Scientist: The target is a DUF35 domain-containing protein from Actinomycetes: MSEATEPLPGSAKPLPDVDDPLTAPFWAAARESRLVLPRCTHCSYLQWPPEPVCPECRHTGRAWHEFPARGRLWSFAVYHRALDPAFAADVPYAVGLIELDAGRKMYGTMVGDPDALRVGRRVRAVFDPVNEDVTFVRWEVDDPEPAT

The starting antibody Fv is: VH: QVQLLESGGKLVKPGGSLRLSCAASGFTFSNKSMIWIRQAPGKGLEWISYINGGGGNTIYADSLMGRFTISRDNAKNSLYLQMNSLRTEDTAVYYCARESVFMILPPLFFIYLRHWGQGTLVTVSS VL: DIVMTQSPLSLPVTPGEPASISCRSSQSLPFLFLDNRNEWYLQKPGQSPQLLIYLQQYTASGVPDRFSGSGSGTDFTLKISRVEAEDAGVYYCMQYLQGPYTFGGGTKVEIK

Predicted starting complex, target first:
């Protein structure tokens, strides 16, 4: 029986490398409370997360554009077990697929009670500065509270 | 710009001790996990130790057999490796590296080592 | 520990020709949403290692587009479409699925 090796350290949550050229414009804009995402210069496919080659047309050019940070919840999943051990203490958490008002979809972490999430609800970005370098783009429900 | 500079490598007799330092600049040091990697002459790369940004979580390669201690001083932007009970097989160039993270969502991230120091040579010899 | 096995150990190449380096892990590196937990590094003579390929097949900043990575599961490949003299050095694959991170034994690319 082989002796188990110690797993990757999962107790500390990682912070992104905000100067990675593939993602730097997204993180820079997030610090300014703006949602900026890349499109393929050939076919306009939204490339979030960025890809080395456009999955739709295989062109390599991309350009960064600001989008209204609003949309609706197209779908979501609530995770009762973490996808990565670093987030095991945060369950249950929800990941939404956001249909932006511009008509494209992106994934995002949902804030608030997962039990309040329903497909079709309006959502908006919440810009969450966690330190001077990093601001997360998260999403919250943004329609009137249902009548009780 | 990110810079990492190791120091403290020198000739040491077997059984001796040595502390290596890595001076960091160009980023918020306390936010980043740090790694020591070594390379024996003519050999490949060996990951040997890890410390998280806060310093509370450390991991060591089994090959060290408890002889090395990684530490950091976030006020001085410095990473350390205390090496005790040195052996001839510890002869290597020692690199510090900053762990970098590509993140899509906070639960989904990927790790890579873009920033390495220039290395410092430790020679363990009678 | 996950063992990373590279082949060939030495690869002499004529400038302008393609090169291919293989890496095999002792256990599967699962495809976890855009990532196979495998990376590639180049150590040029007298220099520190530099990142070439991360996150499946992304080239790092400043790495020419003639480099590409592929593979999943246990089998990974680095390709250089047209080798240049500056590509000489030792290429390492690495896994970071679990600690300790482990490197392959290296492939020395020599320019003839």
């Amino acid at each position: 029986m082989s002796e188990a090796t110690e797993p990757l350290p999962g107790s500390a949550k990682p912070l992104p490398d905000v100067d990675d050229p593939l993602t730097a414009p997204f993180w820079a804009a997030a610090r300014e409370s703006r949602l900026v995402l890349p499109r393929c210069t050939h076919c306009s496919y939204l490339q979030w997360p960025p890809e080395p080659v456009c999955p739709e047309c295989r062109h390599t050019g991309r350009a960064w554009h600001e989008f209204p940070a609003r949309g609706r919840l197209w779908s979501f999943a609530v995770y009762h077990r973490a996808l990565d051990p670093a987030f095991a203490a945060d369950v249950p958490y929800a990941v939404g697929l956001i249909e932006l008002d511009a008509g494209r979809k992106m994934y995002g972490t949902m804030v608030g009670d997962p039990d309040a999430l329903r497909v079709g609800r309006r959502v908006r970005a919440v810009f969450d500065p966690v330190n001077e370098d990093v601001t997360f783009v998260r999403w919250e429900v943004d329609d009137p509270e249902p009548a009780t | 710009q990110v810079q990492l500079l190791e120091s403290g490598g020198k000739l040491v007799k077997p059984g001796g001790s040595l502390r290596l330092s890595c001076a960091a600049s160009g980023f918020t040091f306390s936010n980043k996990s740090m790694i020591w990697i070594r390379q024996a002459p003519g050999k490949g790369l060996e990951w040997i130790s890890y410390i998280n940004g806060g310093g509370g979580n450390t991991i060591y390669a089994d090959s060290l057999m408890g002889r090395f201690t990684i530490s950091r001083d976030n006020a001085k932007n410095s990473l350390y490796l205390q090496m005790n009970s040195l052996r001839t097989e510890d002869t290597a160039v020692y690199y510090c590296a900053r762990e970098s993270v590509f993140m899509i969502l906070p639960p989904l991230f990927f790790i890579y080592l873009r920033h390495w120091g220039q290395g410092t040579l430790v020679t363990v010899s009678s | 520990d996950i063992v990373m096995t590279q082949s060939p150990l030495s690869l002499p190449v004529t400038p302008g020709e393609p090169a291919s380096i293989s890496c095999r892990s002792s256990q599967s590196l699962p495809f976890l949403f855009l990532d196979n937990r495998n990376e590639w590094y180049l150590q040029k003579p007298g220099q520190s290692p530099q990142l070439l390929i991360y996150l499946q097949q992304y080239t790092a900043s400043g790495v020419p587009d003639r480099f590409s990575g592929s593979g999943s599961g246990t089998d990974f490949t680095l390709k250089i479409s047209r080798v240049e003299a500056e590509d000489a050095g030792v290429y390492y694959c690495m896994q970071y699925l679990q600690g300790p991170y482990t490197f392959g034994g290296g492939t020395k690319v020599e320019i003839k």

Where do they meet?

Colleague: Heavy CDR-H3 lies across the target's Pro14 to Asp20 loop and a hydrophobic patch including Phe87, Tyr93, Val95 and Tyr107. Antibody residues are labelled heavy or light, numbered sequentially along each chain; unlabelled residues are the target's. All structures and binding outcomes here are computed, not measured.

Scientist: The first trial pairs heavy Phe109Leu with light Tyr54His. Is it predicted to outperform the start?

Colleague: No, it underperforms badly, with no reliable binding pose. Heavy Phe109 originally rests against Pro14, Asp84 and Phe87, while light Tyr54 grazes Leu22. Leucine may fill the aromatic ring's place poorly, but either swap could be responsible.

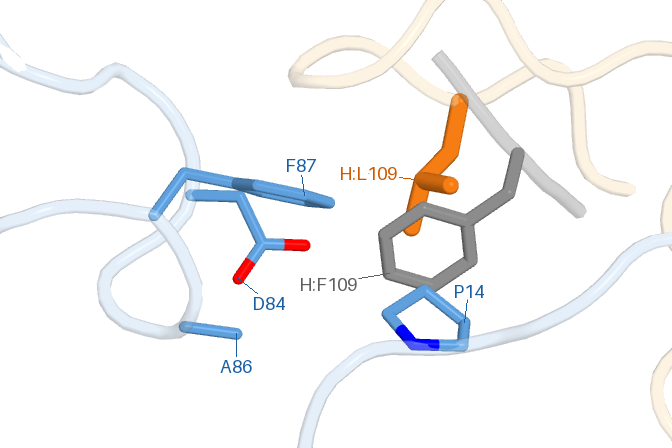
Heavy Phe109Leu near Pro14, Asp84 and Phe87, with the old side chain gray, the new orange and target residues blue. Only one of the repeated predictions is pictured each time, with dashes for its possible hydrogen bonds; the text goes by what most predictions agree on, which may be fewer bonds.

Scientist: How do heavy Ile104Leu and light Ser61Val affect the favourability of binding?

Colleague: It is essentially unaffected in the prediction. The similarly sized leucine keeps isoleucine's contact with Pro49, and light position 61 has no lasting contact either way.

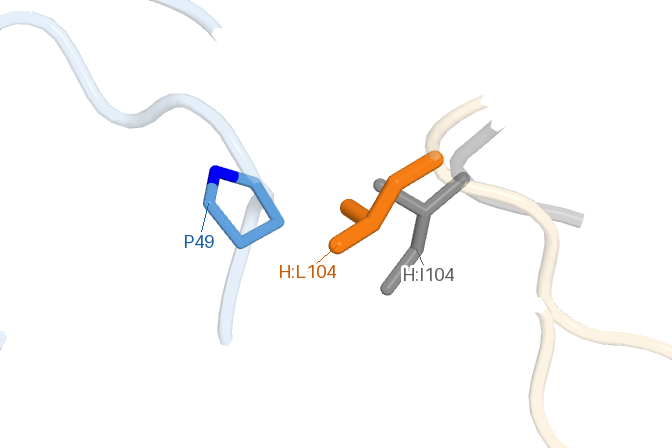
Heavy Ile104Leu beside Pro49.

Scientist: Will the target be bound less tightly after heavy Val101Met and heavy Arg114Tyr?

Colleague: Yes, far less tightly, the prediction says, and no dependable pose emerges. Heavy Val101 touches Pro16 and hydrogen-bonds to Asp17, backbone to backbone; heavy Arg114 has no stable contact. A longer methionine might disrupt that close fit, though the swaps aren't separated.

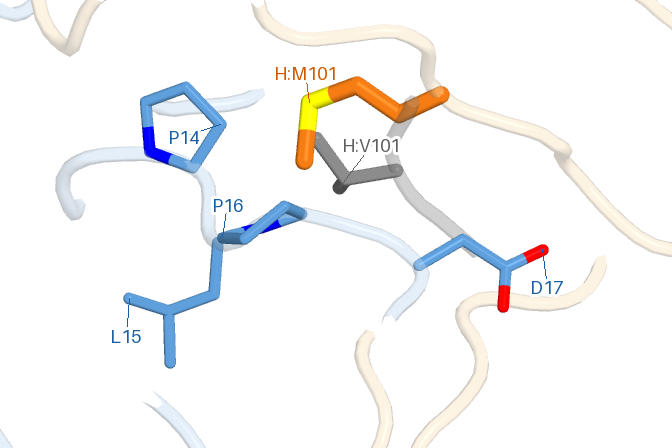
Heavy Val101Met beside Pro14, Leu15, Pro16 and Asp17.

Scientist: Do heavy Asn31Tyr and heavy Leu108Phe improve recognition?

Colleague: Yes, predicted recognition improves greatly, and both carry forward. Heavy Asn31 only brushes Asp133, whereas tyrosine lies against it and Asn131. Heavy position 108 goes from skimming Leu83 to meeting Tyr79, Tyr93 and Val95. The pose shifts, adding hydrogen bonds from heavy Ser100 to Asp17 and heavy Pro106's backbone to Thr109. Both rings plausibly cover surface the smaller residues miss.

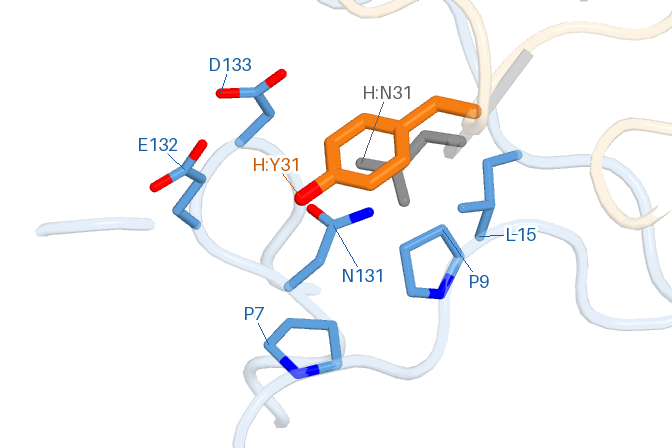
Heavy Asn31Tyr near Leu15, Asn131 and Asp133.

Scientist: Would heavy Lys32Arg, Gly54Asn and Leu105Phe together outperform the best design so far?

Colleague: They would, by the prediction, so all three stay. Heavy Arg32 keeps lysine's salt bridge to Asp17 and adds hydrogen bonds to the Leu15 and Pro16 backbone. Heavy position 54, previously unengaged, now nestles against Gly10 to Ala12 and forms backbone bonds with Leu8 and Ser11. Heavy Phe105 retains Val95, Tyr107 and Gly108 but loses Thr109. A better grip on the N-terminal loop may explain the gain.

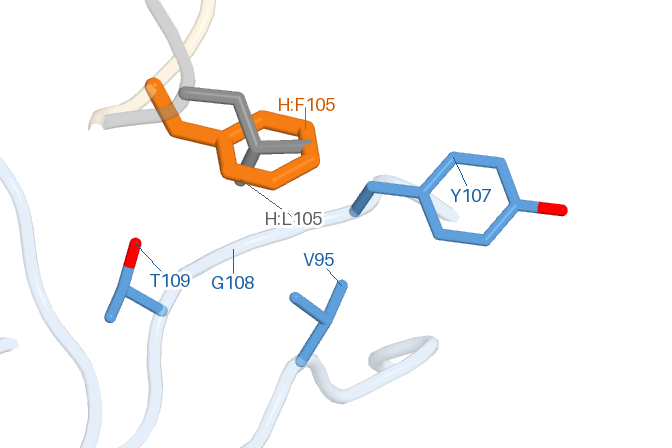
Heavy Leu105Phe against Val95, Tyr107, Gly108 and Thr109.

Scientist: What happens to the favourability of binding with heavy Ser100Asn and light Tyr58Met?

Colleague: The computed result hardly moves, so neither is kept. Heavy Asn100 still hydrogen-bonds to Asp17. Light Met58 covers Leu22, Glu51 and Pro52 as tyrosine does, without the bond to Pro50's backbone. Heavy Arg114 also loses a salt bridge it has by now formed with Asp20, at no apparent cost.

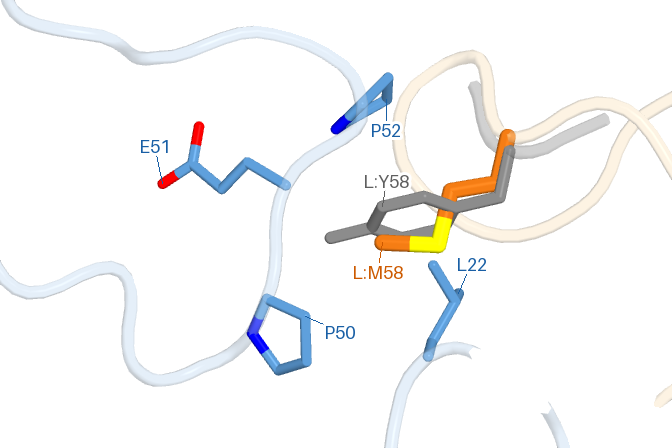
Light Tyr58Met beside Leu22, Pro50, Glu51 and Pro52.

Scientist: Is binding looser after heavy Pro107Leu, heavy Arg114Leu and light Tyr58Asn?

Colleague: Yes, it is predicted to be much looser. Heavy Leu107 still meets Phe87 and Tyr93, but heavy Leu114 cannot pair with Asp20, light Asn58 loses tyrosine's contacts, and the pose shifts. Since the previous trial tolerates losing that salt bridge, I suspect the lost light-chain packing or the removal of a loop-stiffening proline.

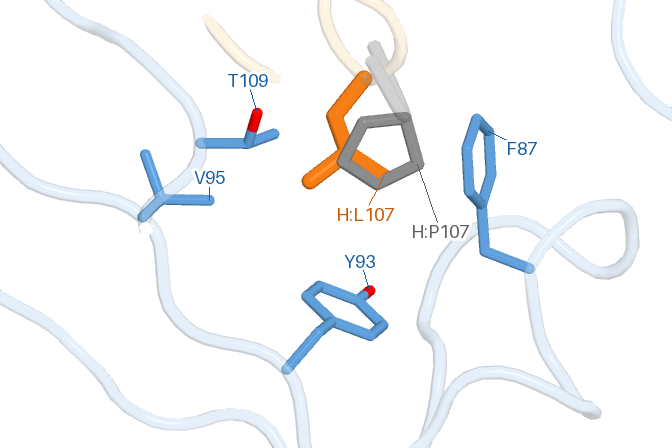
Heavy Pro107Leu near Phe87 and Tyr93.

Scientist: Do heavy Tyr112Lys and light Leu32Pro confer better recognition?

Colleague: No, modelled recognition worsens sharply. Heavy Lys112 replaces tyrosine's hydrogen bond to Asp20 with a salt bridge, but heavy Arg114 and light Tyr54 both lose their bonds to that aspartate. Light Pro32 gives up leucine's faint touch on Tyr79. Lysine may displace Asp20's other partners, or proline may distort CDR-L1.

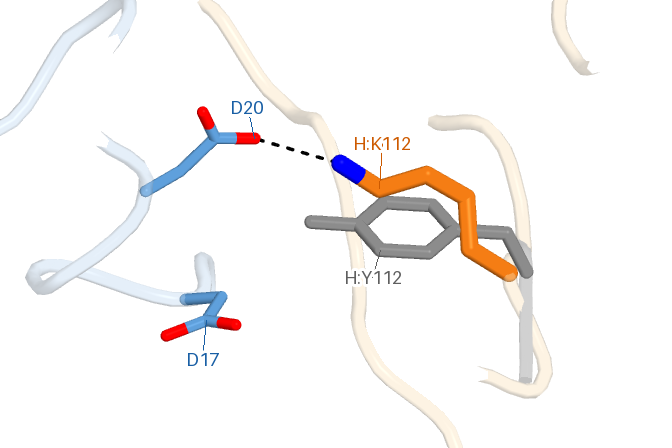
Heavy Tyr112Lys near Asp17 and Asp20.

Scientist: True or false: heavy Asn54Leu, heavy Arg98Asn and light Gln98His together beat the best design so far.

Colleague: False, predicted binding falls far short. Heavy Leu54 keeps only Gly10, losing the backbone bonds to Leu8 and Ser11. Heavy Asn98 lacks arginine's salt bridge to Asp17, and light His98 loses glutamine's packing and hydrogen bond at Leu83. With three polar attachments gone, the blame can't be assigned.

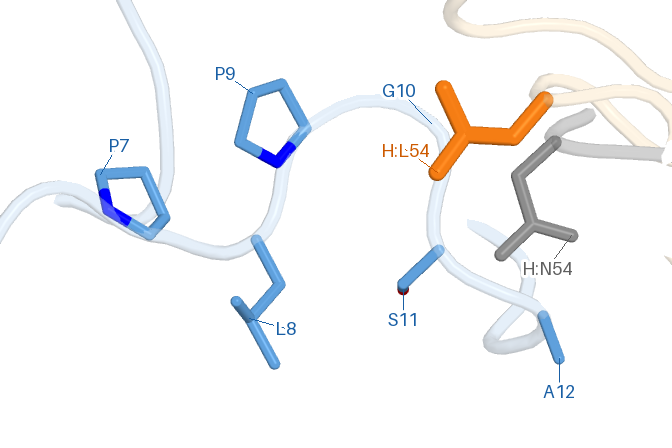
Heavy Asn54Leu beside the loop from Pro7 to Ala12.

Scientist: How does binding respond to heavy Arg32Glu, heavy Gly53His and light Leu32Arg?

Colleague: Its predicted favourability drops steeply. Heavy Glu32 loses arginine's bonds to Leu15, Pro16 and Asp17, and probably repels that aspartate. Heavy His53 loses glycine's backbone bond to Ser11 and just grazes Ala12, perhaps for lack of room. In the shifted pose, light Arg32 reaches Leu83 and forms a salt bridge with Asp84, which doesn't compensate.

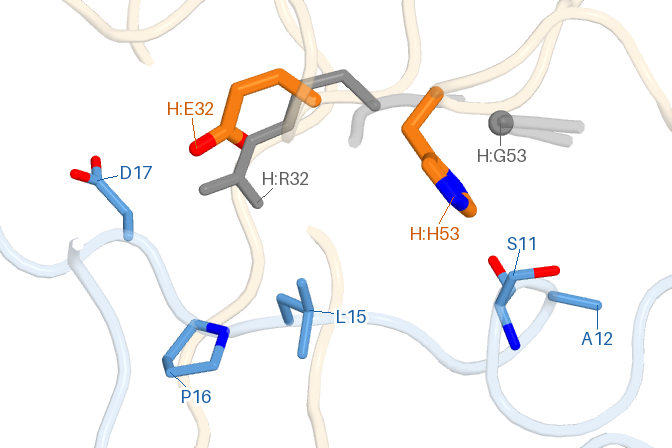
Heavy Gly53His and Arg32Glu near Ser11, Ala12, Leu15, Pro16 and Asp17.

Scientist: Will heavy Arg32Lys and light Tyr58Phe weaken the hold?

Colleague: No, it is expected to be about equally tight, and neither is adopted. Heavy Lys32 keeps the Asp17 salt bridge without arginine's backbone bonds. Light Phe58 loses the hydrogen bond to Pro50 but contacts it, along with Leu22, Glu51 and Pro52. Positive charge at the first position and hydrophobic bulk at the second seem to suffice.

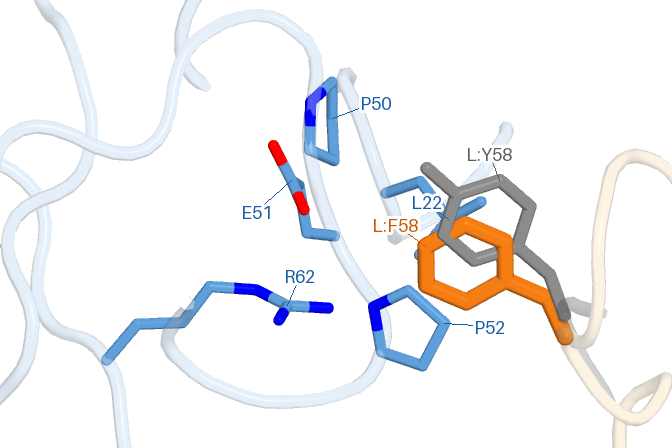
Light Tyr58Phe against Leu22, Pro50, Glu51 and Pro52.

Scientist: Is recognition improved by heavy Ile104Leu with light Gln57Ser?

Colleague: Yes, it improves in the prediction, and both carry forward. Heavy Leu104 touches Trp48 and Pro49, just as isoleucine does, while light Ser57 has less contact with Pro52 than glutamine. Elsewhere, light Tyr58 gains a hydrogen bond to Glu51's backbone, and light Tyr96 one to Asp84. Perhaps serine lets its neighbour settle, but the swapped residues' own contacts don't explain the gain.

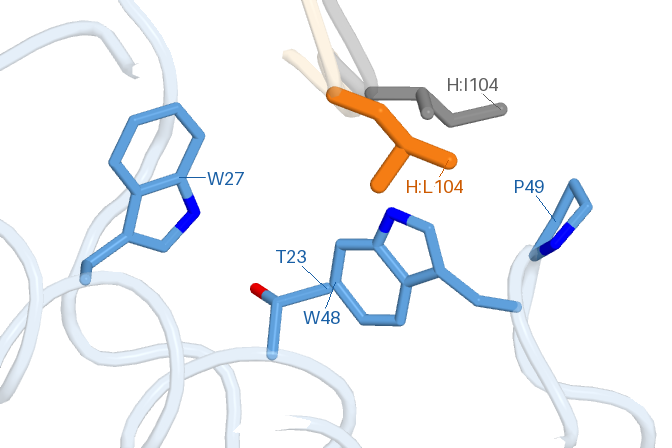
Heavy Ile104Leu near Trp48 and Pro49.

Scientist: Would light Phe31Met with light Tyr54Phe outperform the best design so far?

Colleague: No, it is predicted to underperform. Light Met31 loses phenylalanine's contact with Leu83. Light Phe54, a framework residue, lacks the hydroxyl that bonds to Asp20 and now only skims Leu22. Light Tyr58's bond to Glu51 also disappears. Either swap could account for the decline.

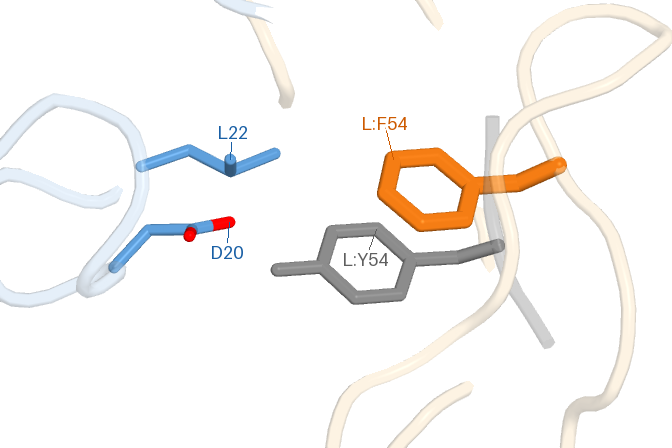
Light Tyr54Phe beside Asp20 and Leu22.

Scientist: How is the favourability of binding affected by heavy Ser30Thr and light Phe33Ile?

Colleague: It stays roughly level in the model, so neither is kept. Heavy Thr30 preserves the bond to Ser11, which uses only backbone atoms. Light Ile33 keeps Tyr107 and lets go of Val95, apparently a dispensable contact.

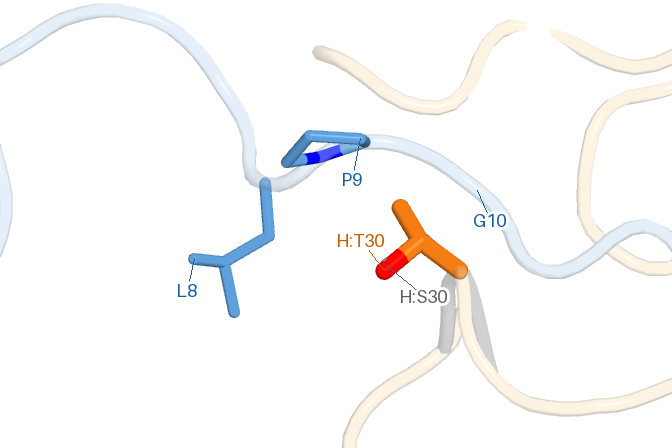
Heavy Ser30Thr near Leu8, Pro9 and Gly10.

Scientist: Which design comes out best overall?

Colleague: The one with heavy Asn31Tyr, Lys32Arg, Gly54Asn, Ile104Leu, Leu105Phe and Leu108Phe, plus light Gln57Ser. It is predicted to bind far better than the start, with a confidently modelled interface: VH: QVQLLESGGKLVKPGGSLRLSCAASGFTFSYRSMIWIRQAPGKGLEWISYINGNGGNTIYADSLMGRFTISRDNAKNSLYLQMNSLRTEDTAVYYCARESVFMLFPPFFFIYLRHWGQGTLVTVSS VL: DIVMTQSPLSLPVTPGEPASISCRSSQSLPFLFLDNRNEWYLQKPGQSPQLLIYLQSYTASGVPDRFSGSGSGTDFTLKISRVEAEDAGVYYCMQYLQGPYTFGGGTKVEIK

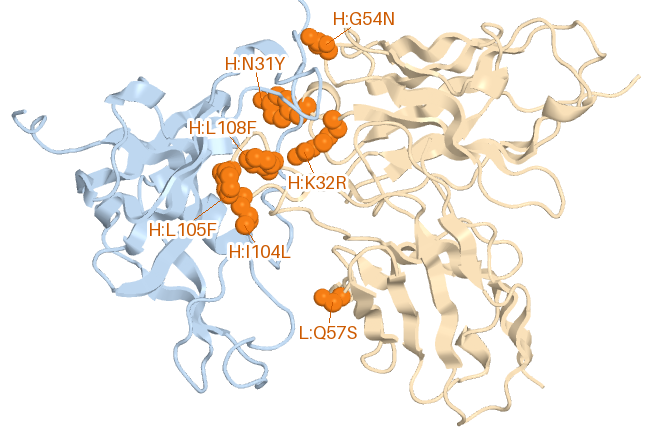
The final complex, target pale blue and binder pale orange, with side chains that differ from the start as orange spheres.

Scientist: What does this target want from a binder?

Colleague: The predictions favor a hydrophobic CDR-H3 with polar anchors around it, though the swaps come in groups, so individual roles are inferred. Aromatics at heavy 105, 108 and 109, with prolines at heavy 106 and 107, cover the patch around Phe87, Tyr93 and Val95. Heavy Tyr31 covers Leu15 and Asn131, and heavy Gly53 and Asn54 hold Ser11 through the backbone.

Asp17 suits positive side chains at heavy 32 and 98, plus the backbone of heavy Val101. Asp20 suits tyrosine hydroxyls at heavy 112 and light 54. Light 58 needs hydrophobic bulk against Leu22 and Pro52, whether tyrosine, phenylalanine or methionine.

The predictions argue against negative charge near Asp17, larger residues at heavy 53 or 101, a smaller one at heavy 109, and giving up established contacts for a new salt bridge.